Client: The target is the HTH-type transcriptional regulator Xre from Pseudomonadota: MPRKTDIQAIFQHRLKAARERKSLSQKQLGIQAGMDPFVASTRINRYELGVHQPDLATVQRLADVLEVPTAYLFAGDERLARVILAFDQLSATEKDLLLKKLEAR

The starting binder is this nanobody: EVQLVESGGGVVQPGGSLRLSCAASGFNFSSKSMSWVRQAPGKGPEWVSRISYRSYLTYYADSVKGRFTISRDNSKNTLYLQMNSLRPEDTALYYCARWRGGKTPSISSSQGTLVTVSS

The predicted pose of the binder on its target:
């Protein structure tokens, strides 16, 4: 039996959470990410169960459909995941101000 | 407040071209997937095209595929629709909207821009 890594478990969790937040079915997500409609649901389900791992190009398309940064899908810490999502919503000025504050500590 | 202002419509002969623009404000445009939707006289809304927020993915209704091109310029908070080889059945009021995933599209209080294709 292949061993699941922490990064695989994080990806499974984040993928499912982001999909549900967008109110997308597994089939809808797969089709929107460019998968053949006949196999879309099966492929997404296998990613969410950890049976298969998508390649990096597929991860980018999934993140793009889900409107999350690619880094969010691999954030193990819940607070870090929330920061990644929140940061993505900031203006360039707000991002710079936040970075200055955090980096001056 | 969220505002979407469409422009670029007009009257054109079949086979002609138009480029629609949608100026966005009141939200982080660069973090949202965007759509064009049209409504012909006496018909319900019809989805036309979508572009993902990173622009890796573009989607088109079968009726416009190969003729229309969606694009965006995040530095100008502007969405575009290049319409080539226009046909009479493309006559409609065109709206832009934020894509809402599995939820029903919302065409809020925008006026849209009218495209009329007639000989």
């Amino acid at each position: 039996m292949p061993r699941k890594t922490d990064i695989q478990a994080i990806f499974q969790h984040r993928l499912k959470a982001a999909r549900e937040r967008k109110s997308l079915s597994q089939k809808q997500l797969g089709i929107q990410a460019g998968m053949d409609p006949f196999v879309a649901s099966t492929r997404i389900n296998r990613y969410e169960l950890g049976v298969h791992q998508p390649d990096l190009a597929t991860v980018q398309r999934l993140a793009d459909v889900l409107e999350v940064p690619t880094a969010y899908l691999f954030a193990g810490d819940e607070r870090l995941a929330r920061v990644i999502l929140a940061f993505d919503q900031l203006s360039a000025t707000e991002k710079d101000l936040l970075l200055k504050k955090l980096e001056a500590r | 407040e969220v505002q979407l202002v469409e422009s670029g419509g007009g009257v054109v002969q079949p086979g002609g071209s138009l480029r629609l623009s949608c100026a966005a404000s009141g939200f982080n445009f660069s973090s949202k997937s965007m759509s064009w939707v049209r409504q012909a006289p006496g018909k319900g809304p019809e989805w036309v095209s979508r572009i993902s927020y990173r622009s890796y993915l573009t989607y088109y209704a079968d009726s416009v595929k190969g003729r229309f091109t969606i694009s965006r310029d995040n530095s100008k908070n502007t969405l575009y629709l290049q319409m080539n080889s226009l046909r009479p059945e493309d006559t409609a009021l065109y709206y832009c909207a934020r894509w809402r995933g599995g939820k029903t599209p919302s065409i809020s209080s925008s006026q849209g821009t009218l495209v009329t294709v007639s000989s």

Where do they meet?

Consultant: Every structure and outcome here comes from prediction, with no binding measured. Numbering is sequential along each chain, not by antibody convention. The binder's Ser33 and its loop from Ser52 to Tyr56 engage the target's acidic Asp64, on a helix, and Glu67, in the following loop. Binder Arg50, Tyr59 and Trp99 cover target Gln32, Leu24 and Val65. Binder Asn28 and Ser31 reach target Gln89, while binder Gly102 meets target Lys22.

Client: What does Arg54 to Ser do?

Consultant: Predicted affinity falls sharply. Binder Arg54 hydrogen-bonds to target Asp64 through its backbone, and the serine candidate has no reliable placement. Serine has the same backbone, so arginine's length or positive charge probably matters beside this acidic patch.

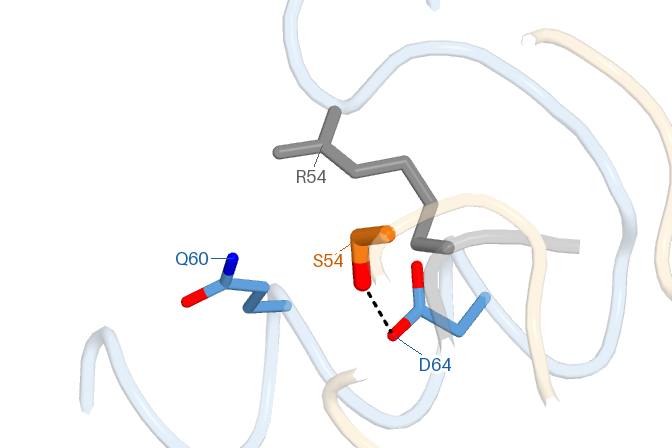
Arg54 to Ser near target Gln60 and Asp64, with the old side chain gray, the new one orange and target residues blue. In every panel, a dashed line is a polar contact in that particular model; the text goes by what most predictions agree on, which may be fewer bonds.

Client: And Tyr56 to Leu?

Consultant: Predicted affinity is essentially unchanged, so the starting design remains the reference. Leucine still rests against target Asp64, but loses tyrosine's contact with target Gln60 and the backbone hydrogen bond to Asp64. Those interactions appear dispensable.

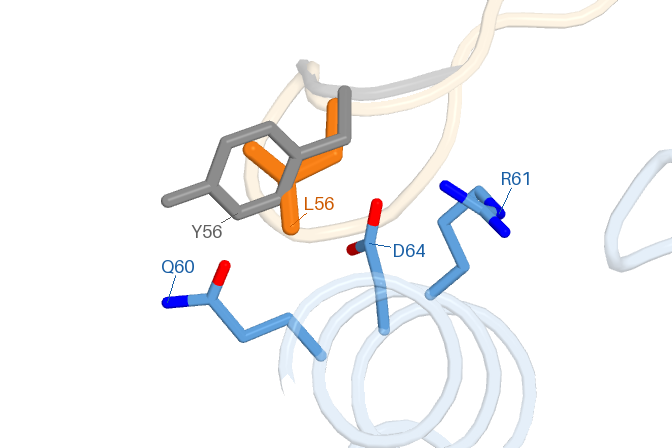
Tyr56 to Leu near target Gln60, Arg61 and Asp64.

Client: How about Ser33 to Tyr with Trp99 to Arg?

Consultant: The pair is predicted to diminish binding greatly. In the reference, Ser33 hydrogen-bonds to target Glu67, and Trp99 covers the target's hydrophobic Leu24 and Val65. The candidate's position is uncertain; crowding at 33 or charge at 99 could be responsible.

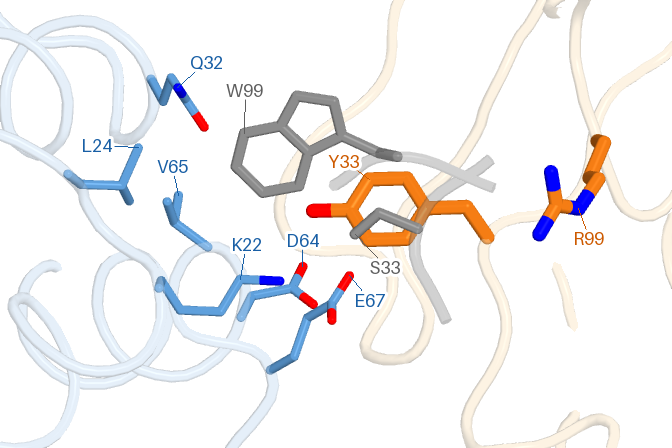
Ser33 to Tyr and Trp99 to Arg, with target Leu24, Val65 and Glu67.

Client: What about Tyr53 to Asp?

Consultant: Predicted affinity is far lower. The tyrosine lies against target Asp64 and Glu67 and hydrogen-bonds to the target's Val68 backbone. With aspartate, no convincing complex emerges, plausibly because it removes the ring and puts negative charge beside two acids.

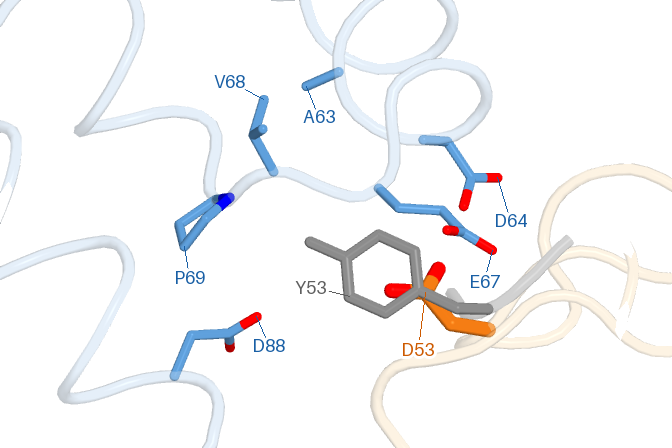
Tyr53 to Asp, overlaid on the reference pose, near target Asp64, Glu67 and Val68.

Client: What happens with Ser31 to Thr plus Thr104 to Pro?

Consultant: Predicted affinity rises, and this becomes the reference. Thr31 keeps the hydrogen bond to target Gln89 and, with its extra methyl, also nestles against it. Binder Tyr53 gains contact with target Asp88. Neither residue at 104 touches the target steadily, though proline might stiffen its loop. The credit cannot be divided.

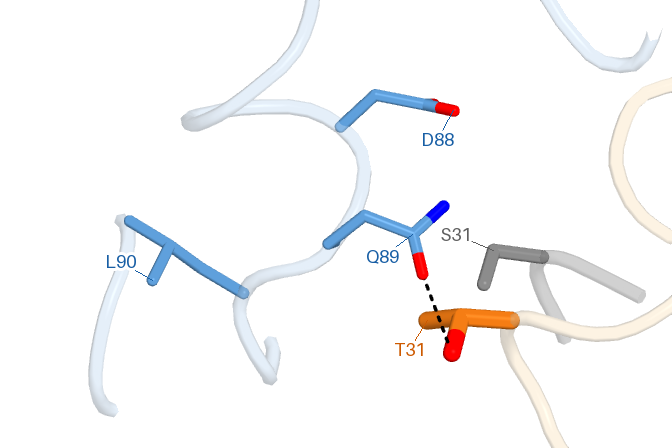
Ser31 to Thr beside target Asp88 and Gln89.

Client: And Thr31 to Asn, Tyr59 to Ser and Trp99 to Tyr together?

Consultant: They are predicted to boost binding, and all three carry forward. Asn31 trades target Gln89 for a hydrogen bond to the target's Asp88 backbone. Ser59 gives up tyrosine's contacts with target Gln32 and Ala33. Like Trp99 in the reference, Tyr99 touches target Gln32 and Glu67, but it adds contact with target Val65 and hydrogen bonds to Gln32 and the Val65 backbone. Binder Arg50 now leans on Gln32 instead of hydrogen-bonding to it. A ring bearing a hydroxyl may suit this partly polar surface, though no substitution is isolated.

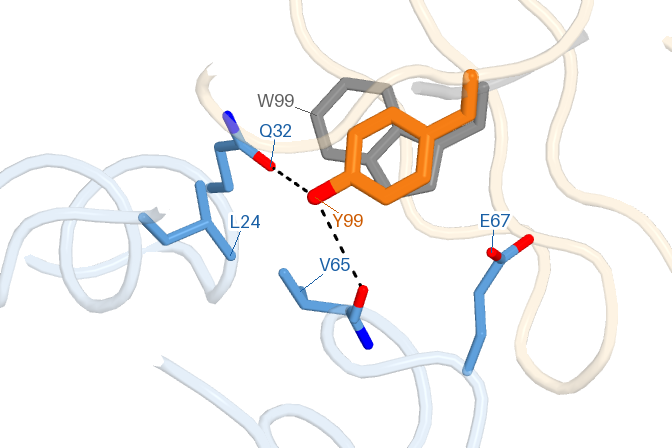
Trp99 to Tyr among target Leu24, Gln32, Val65 and Glu67.

Client: What does Gly102 to Ser do?

Consultant: Predicted affinity falls steeply. Glycine's backbone hydrogen bond to the target's Lys22 backbone gives way to a bond with the target's Ser23 backbone. Binder Lys103 loses its packing against Ser23, as do binder Ser33 and Tyr99 against target Glu67. Even a small side chain seems to unsettle the fit.

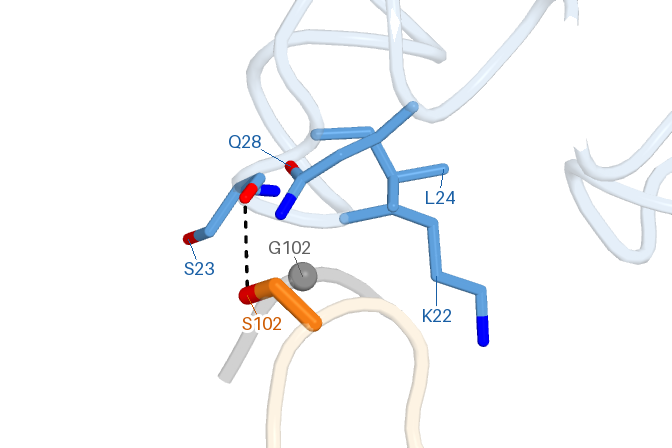
Gly102 to Ser beside target Lys22 and Ser23.

Client: How about Arg50 to Met, Tyr99 to Asp and Gly102 to His?

Consultant: Predicted affinity is much lower, and the binder cannot be placed with confidence. The original residues hold target Gln32, Val65, Glu67 and Lys22. Aspartate near Glu67 may be repelled, and losing Gly102 is already costly with serine, but either explanation is an inference.

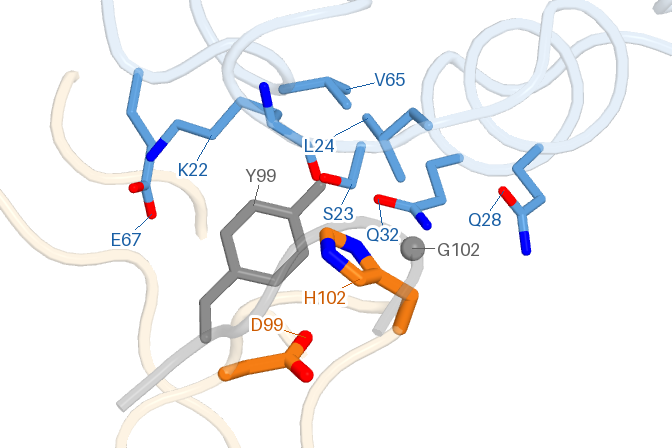
Gly102 to His and Tyr99 to Asp, with target Lys22, Gln32, Val65 and Glu67.

Client: And Ser33 to Gly?

Consultant: Predicted affinity rises sharply, making this the reference. Glycine loses serine's side-chain hydrogen bond and packing with target Glu67 but keeps the backbone bond. The binder's Lys32 now lies against Glu67 and forms a salt bridge, although it also approaches the like-charged target Lys22. Removing the side chain apparently lets a neighbour make a more valuable interaction.

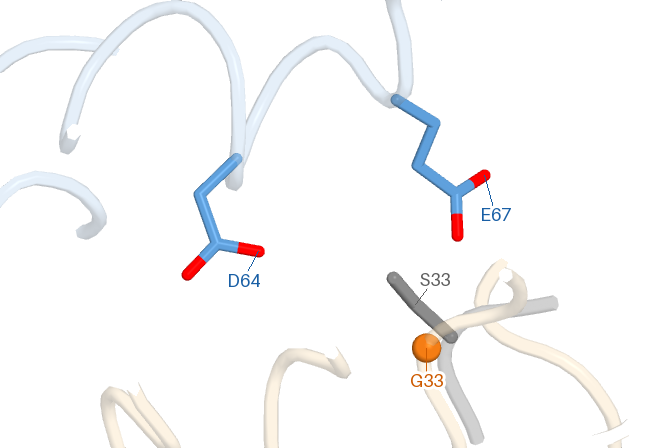
Ser33 to Gly near target Asp64 and Glu67.

Client: What about Gly101 to Lys?

Consultant: It is predicted to diminish binding severely. Gly101 only grazes target Lys22, Leu24 and Gln32, yet the lysine candidate has no dependable pose. A long, positive side chain may lack room there or be repelled by Lys22.

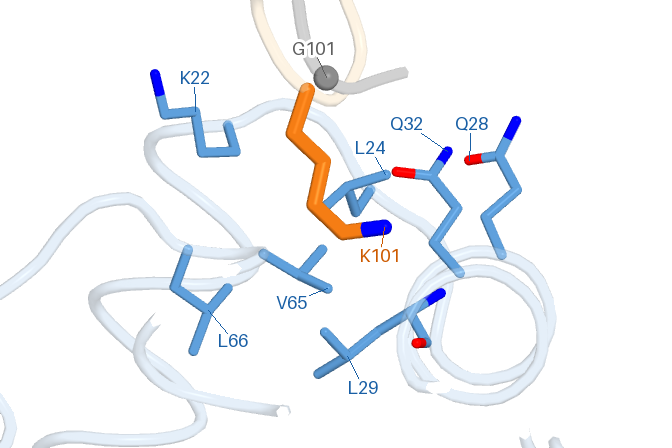
Gly101 to Lys, overlaid on the reference pose, near target Lys22, Leu24 and Gln32.

Client: What comes of Arg50 to Pro, Ser52 to Tyr and Gly102 to Val?

Consultant: Predicted affinity falls a long way, with no clear binding arrangement. The reference residues hydrogen-bond to target Gln32, Asp64 and Lys22, respectively. Proline could distort the binder's strand, while tyrosine and valine could crowd close contacts; their shares are unknown.

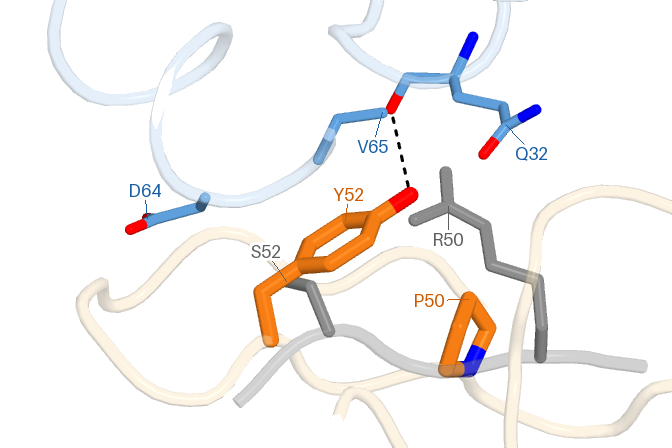
Ser52 to Tyr and Arg50 to Pro, with target Gln32, Asp64 and Val65.

Client: And Asn31 to Thr?

Consultant: Predicted affinity is lower. Asparagine's hydrogen bond to the target's Asp88 backbone disappears, and threonine merely brushes target Glu67 and Asp88, without recovering its earlier bond to Gln89. Binder Lys32 loses packing against Glu67, though binder Leu57 gains contact with target Ala33. The longer amide seems to reach better in this setting.

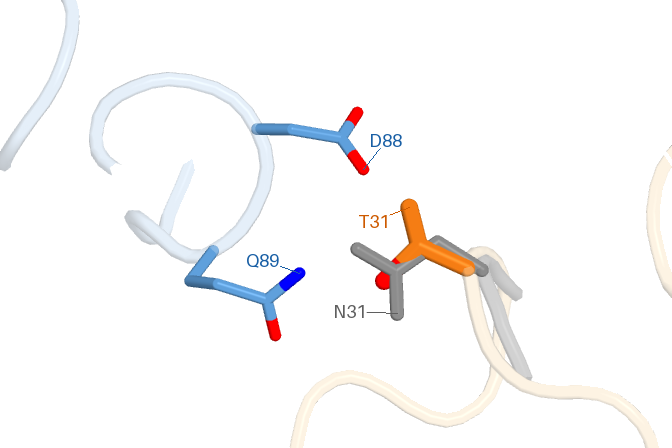
Asn31 to Thr beside target Asp88 and Gln89.

Client: How does Arg54 to Tyr fare?

Consultant: Predicted affinity is far lower, and the complex becomes uncertain. In this reference, Arg54 rests against target Asp64 and hydrogen-bonds both to it and to the target's Val68 backbone. Since neither serine nor tyrosine replaces it, flexible reach with positive charge probably matters more than bulk.

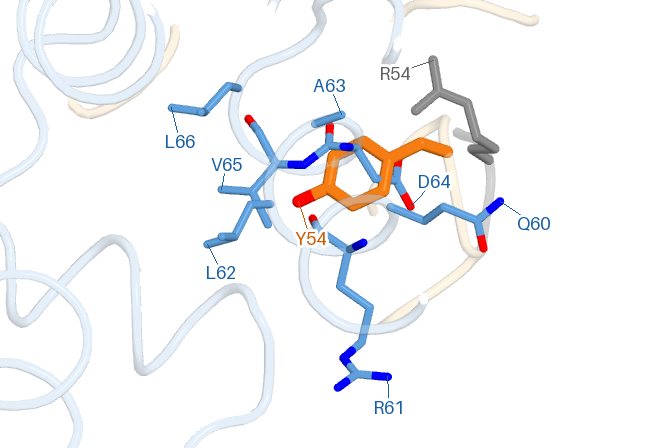
Arg54 to Tyr, overlaid on the reference pose, near target Gln60, Ala63 and Asp64.

Client: What about Ser52 to Tyr, Tyr99 to His and Arg100 to Gln?

Consultant: Together they are predicted to diminish binding greatly, leaving no trustworthy pose. In the reference, Ser52 bonds to target Asp64, Tyr99 spans target Gln32, Val65 and Glu67, and Arg100 only skims target Lys22. Both candidates carrying Tyr52 fare badly, which suggests crowding, but that substitution never appears alone.

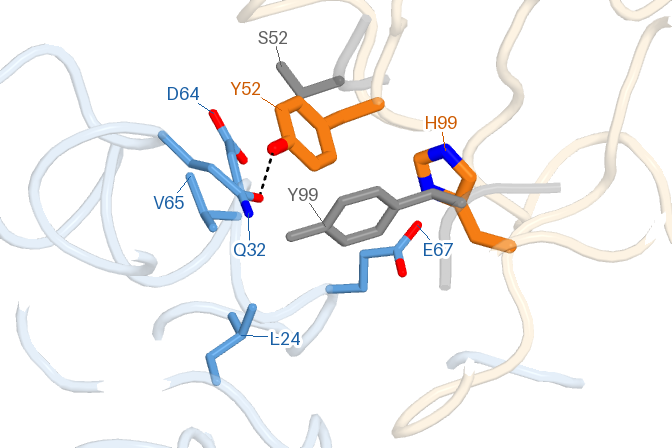
Tyr99 to His and Ser52 to Tyr, with target Gln32, Asp64, Val65 and Glu67.

Client: And Asn31 to Ser, Gly33 to Ser and Tyr99 to Trp?

Consultant: Predicted affinity falls heavily. Ser31 loses the bond to target Asp88. Trp99 touches target Leu24, Gln32 and Val65 without tyrosine's hydrogen bond, though binder Arg50 gains one to Gln32. Ser33 regains its side-chain bond to target Glu67, while the salt bridge from binder Lys32 vanishes. That fits serine competing with lysine for Glu67, although all three substitutions may contribute.

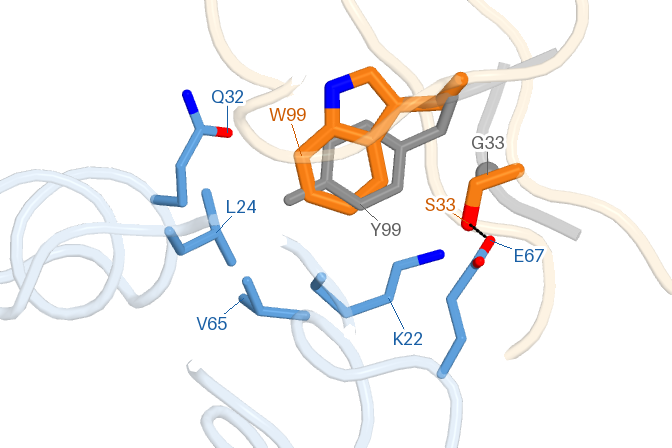
Tyr99 to Trp and Gly33 to Ser, with target Leu24, Gln32, Val65 and Glu67.

Client: What do Gly101 to Phe and Gly102 to Asn do?

Consultant: Predicted affinity is much lower, with no credible placement. The glycines run close to target Lys22, where Gly102 bonds backbone to backbone. Side chains probably obstruct that approach or change the loop's shape.

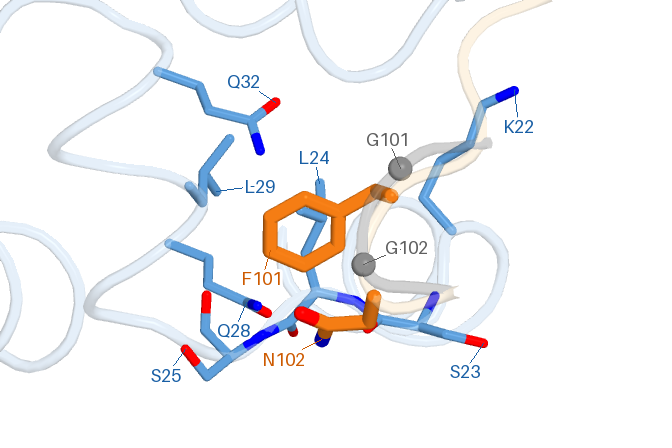
Gly101 to Phe and Gly102 to Asn, overlaid on the reference pose, near target Lys22, Ser23 and Leu24.

Client: Which design comes out best overall?

Consultant: The one carrying Ser31 to Asn, Ser33 to Gly, Tyr59 to Ser, Trp99 to Tyr and Thr104 to Pro. Its predicted affinity is far higher than the starting design's, and its interface is modelled with confidence. Its sequence is: EVQLVESGGGVVQPGGSLRLSCAASGFNFSNKGMSWVRQAPGKGPEWVSRISYRSYLTSYADSVKGRFTISRDNSKNTLYLQMNSLRPEDTALYYCARYRGGKPPSISSSQGTLVTVSS

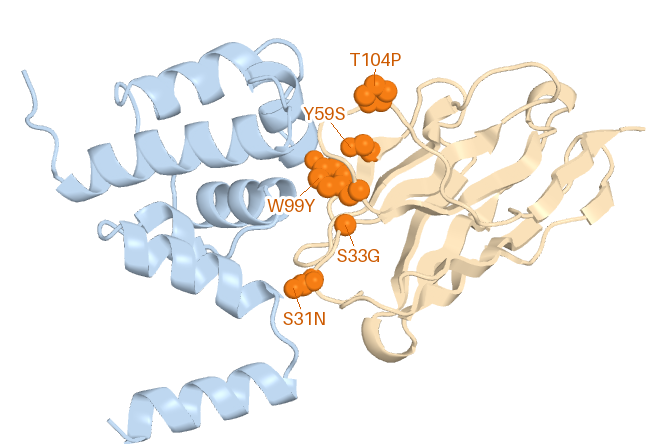
The final complex, with the target pale blue, the binder pale orange and side chains that differ from the start as orange spheres.

Client: So what does this target want from a binder?

Consultant: The predictions favor hydrogen bonds and positive charge around the target's Asp64 and Glu67. Binder residues 52 to 55 surround Asp64, with a small serine at 52, a tyrosine ring at 53 and arginine at 54. Glycine at binder position 33 appears to let Lys32 pair with Glu67. Further out, they favor binder Asn31 reaching the target's Asp88 backbone and, less certainly, binder Arg50 and Tyr99 against target Gln32. Binder position 56 tolerates leucine. They disfavor an acid at binder position 53, and possibly at 99, a side chain at 33, and replacing the binder's Gly101 or Gly102 beside target Lys22.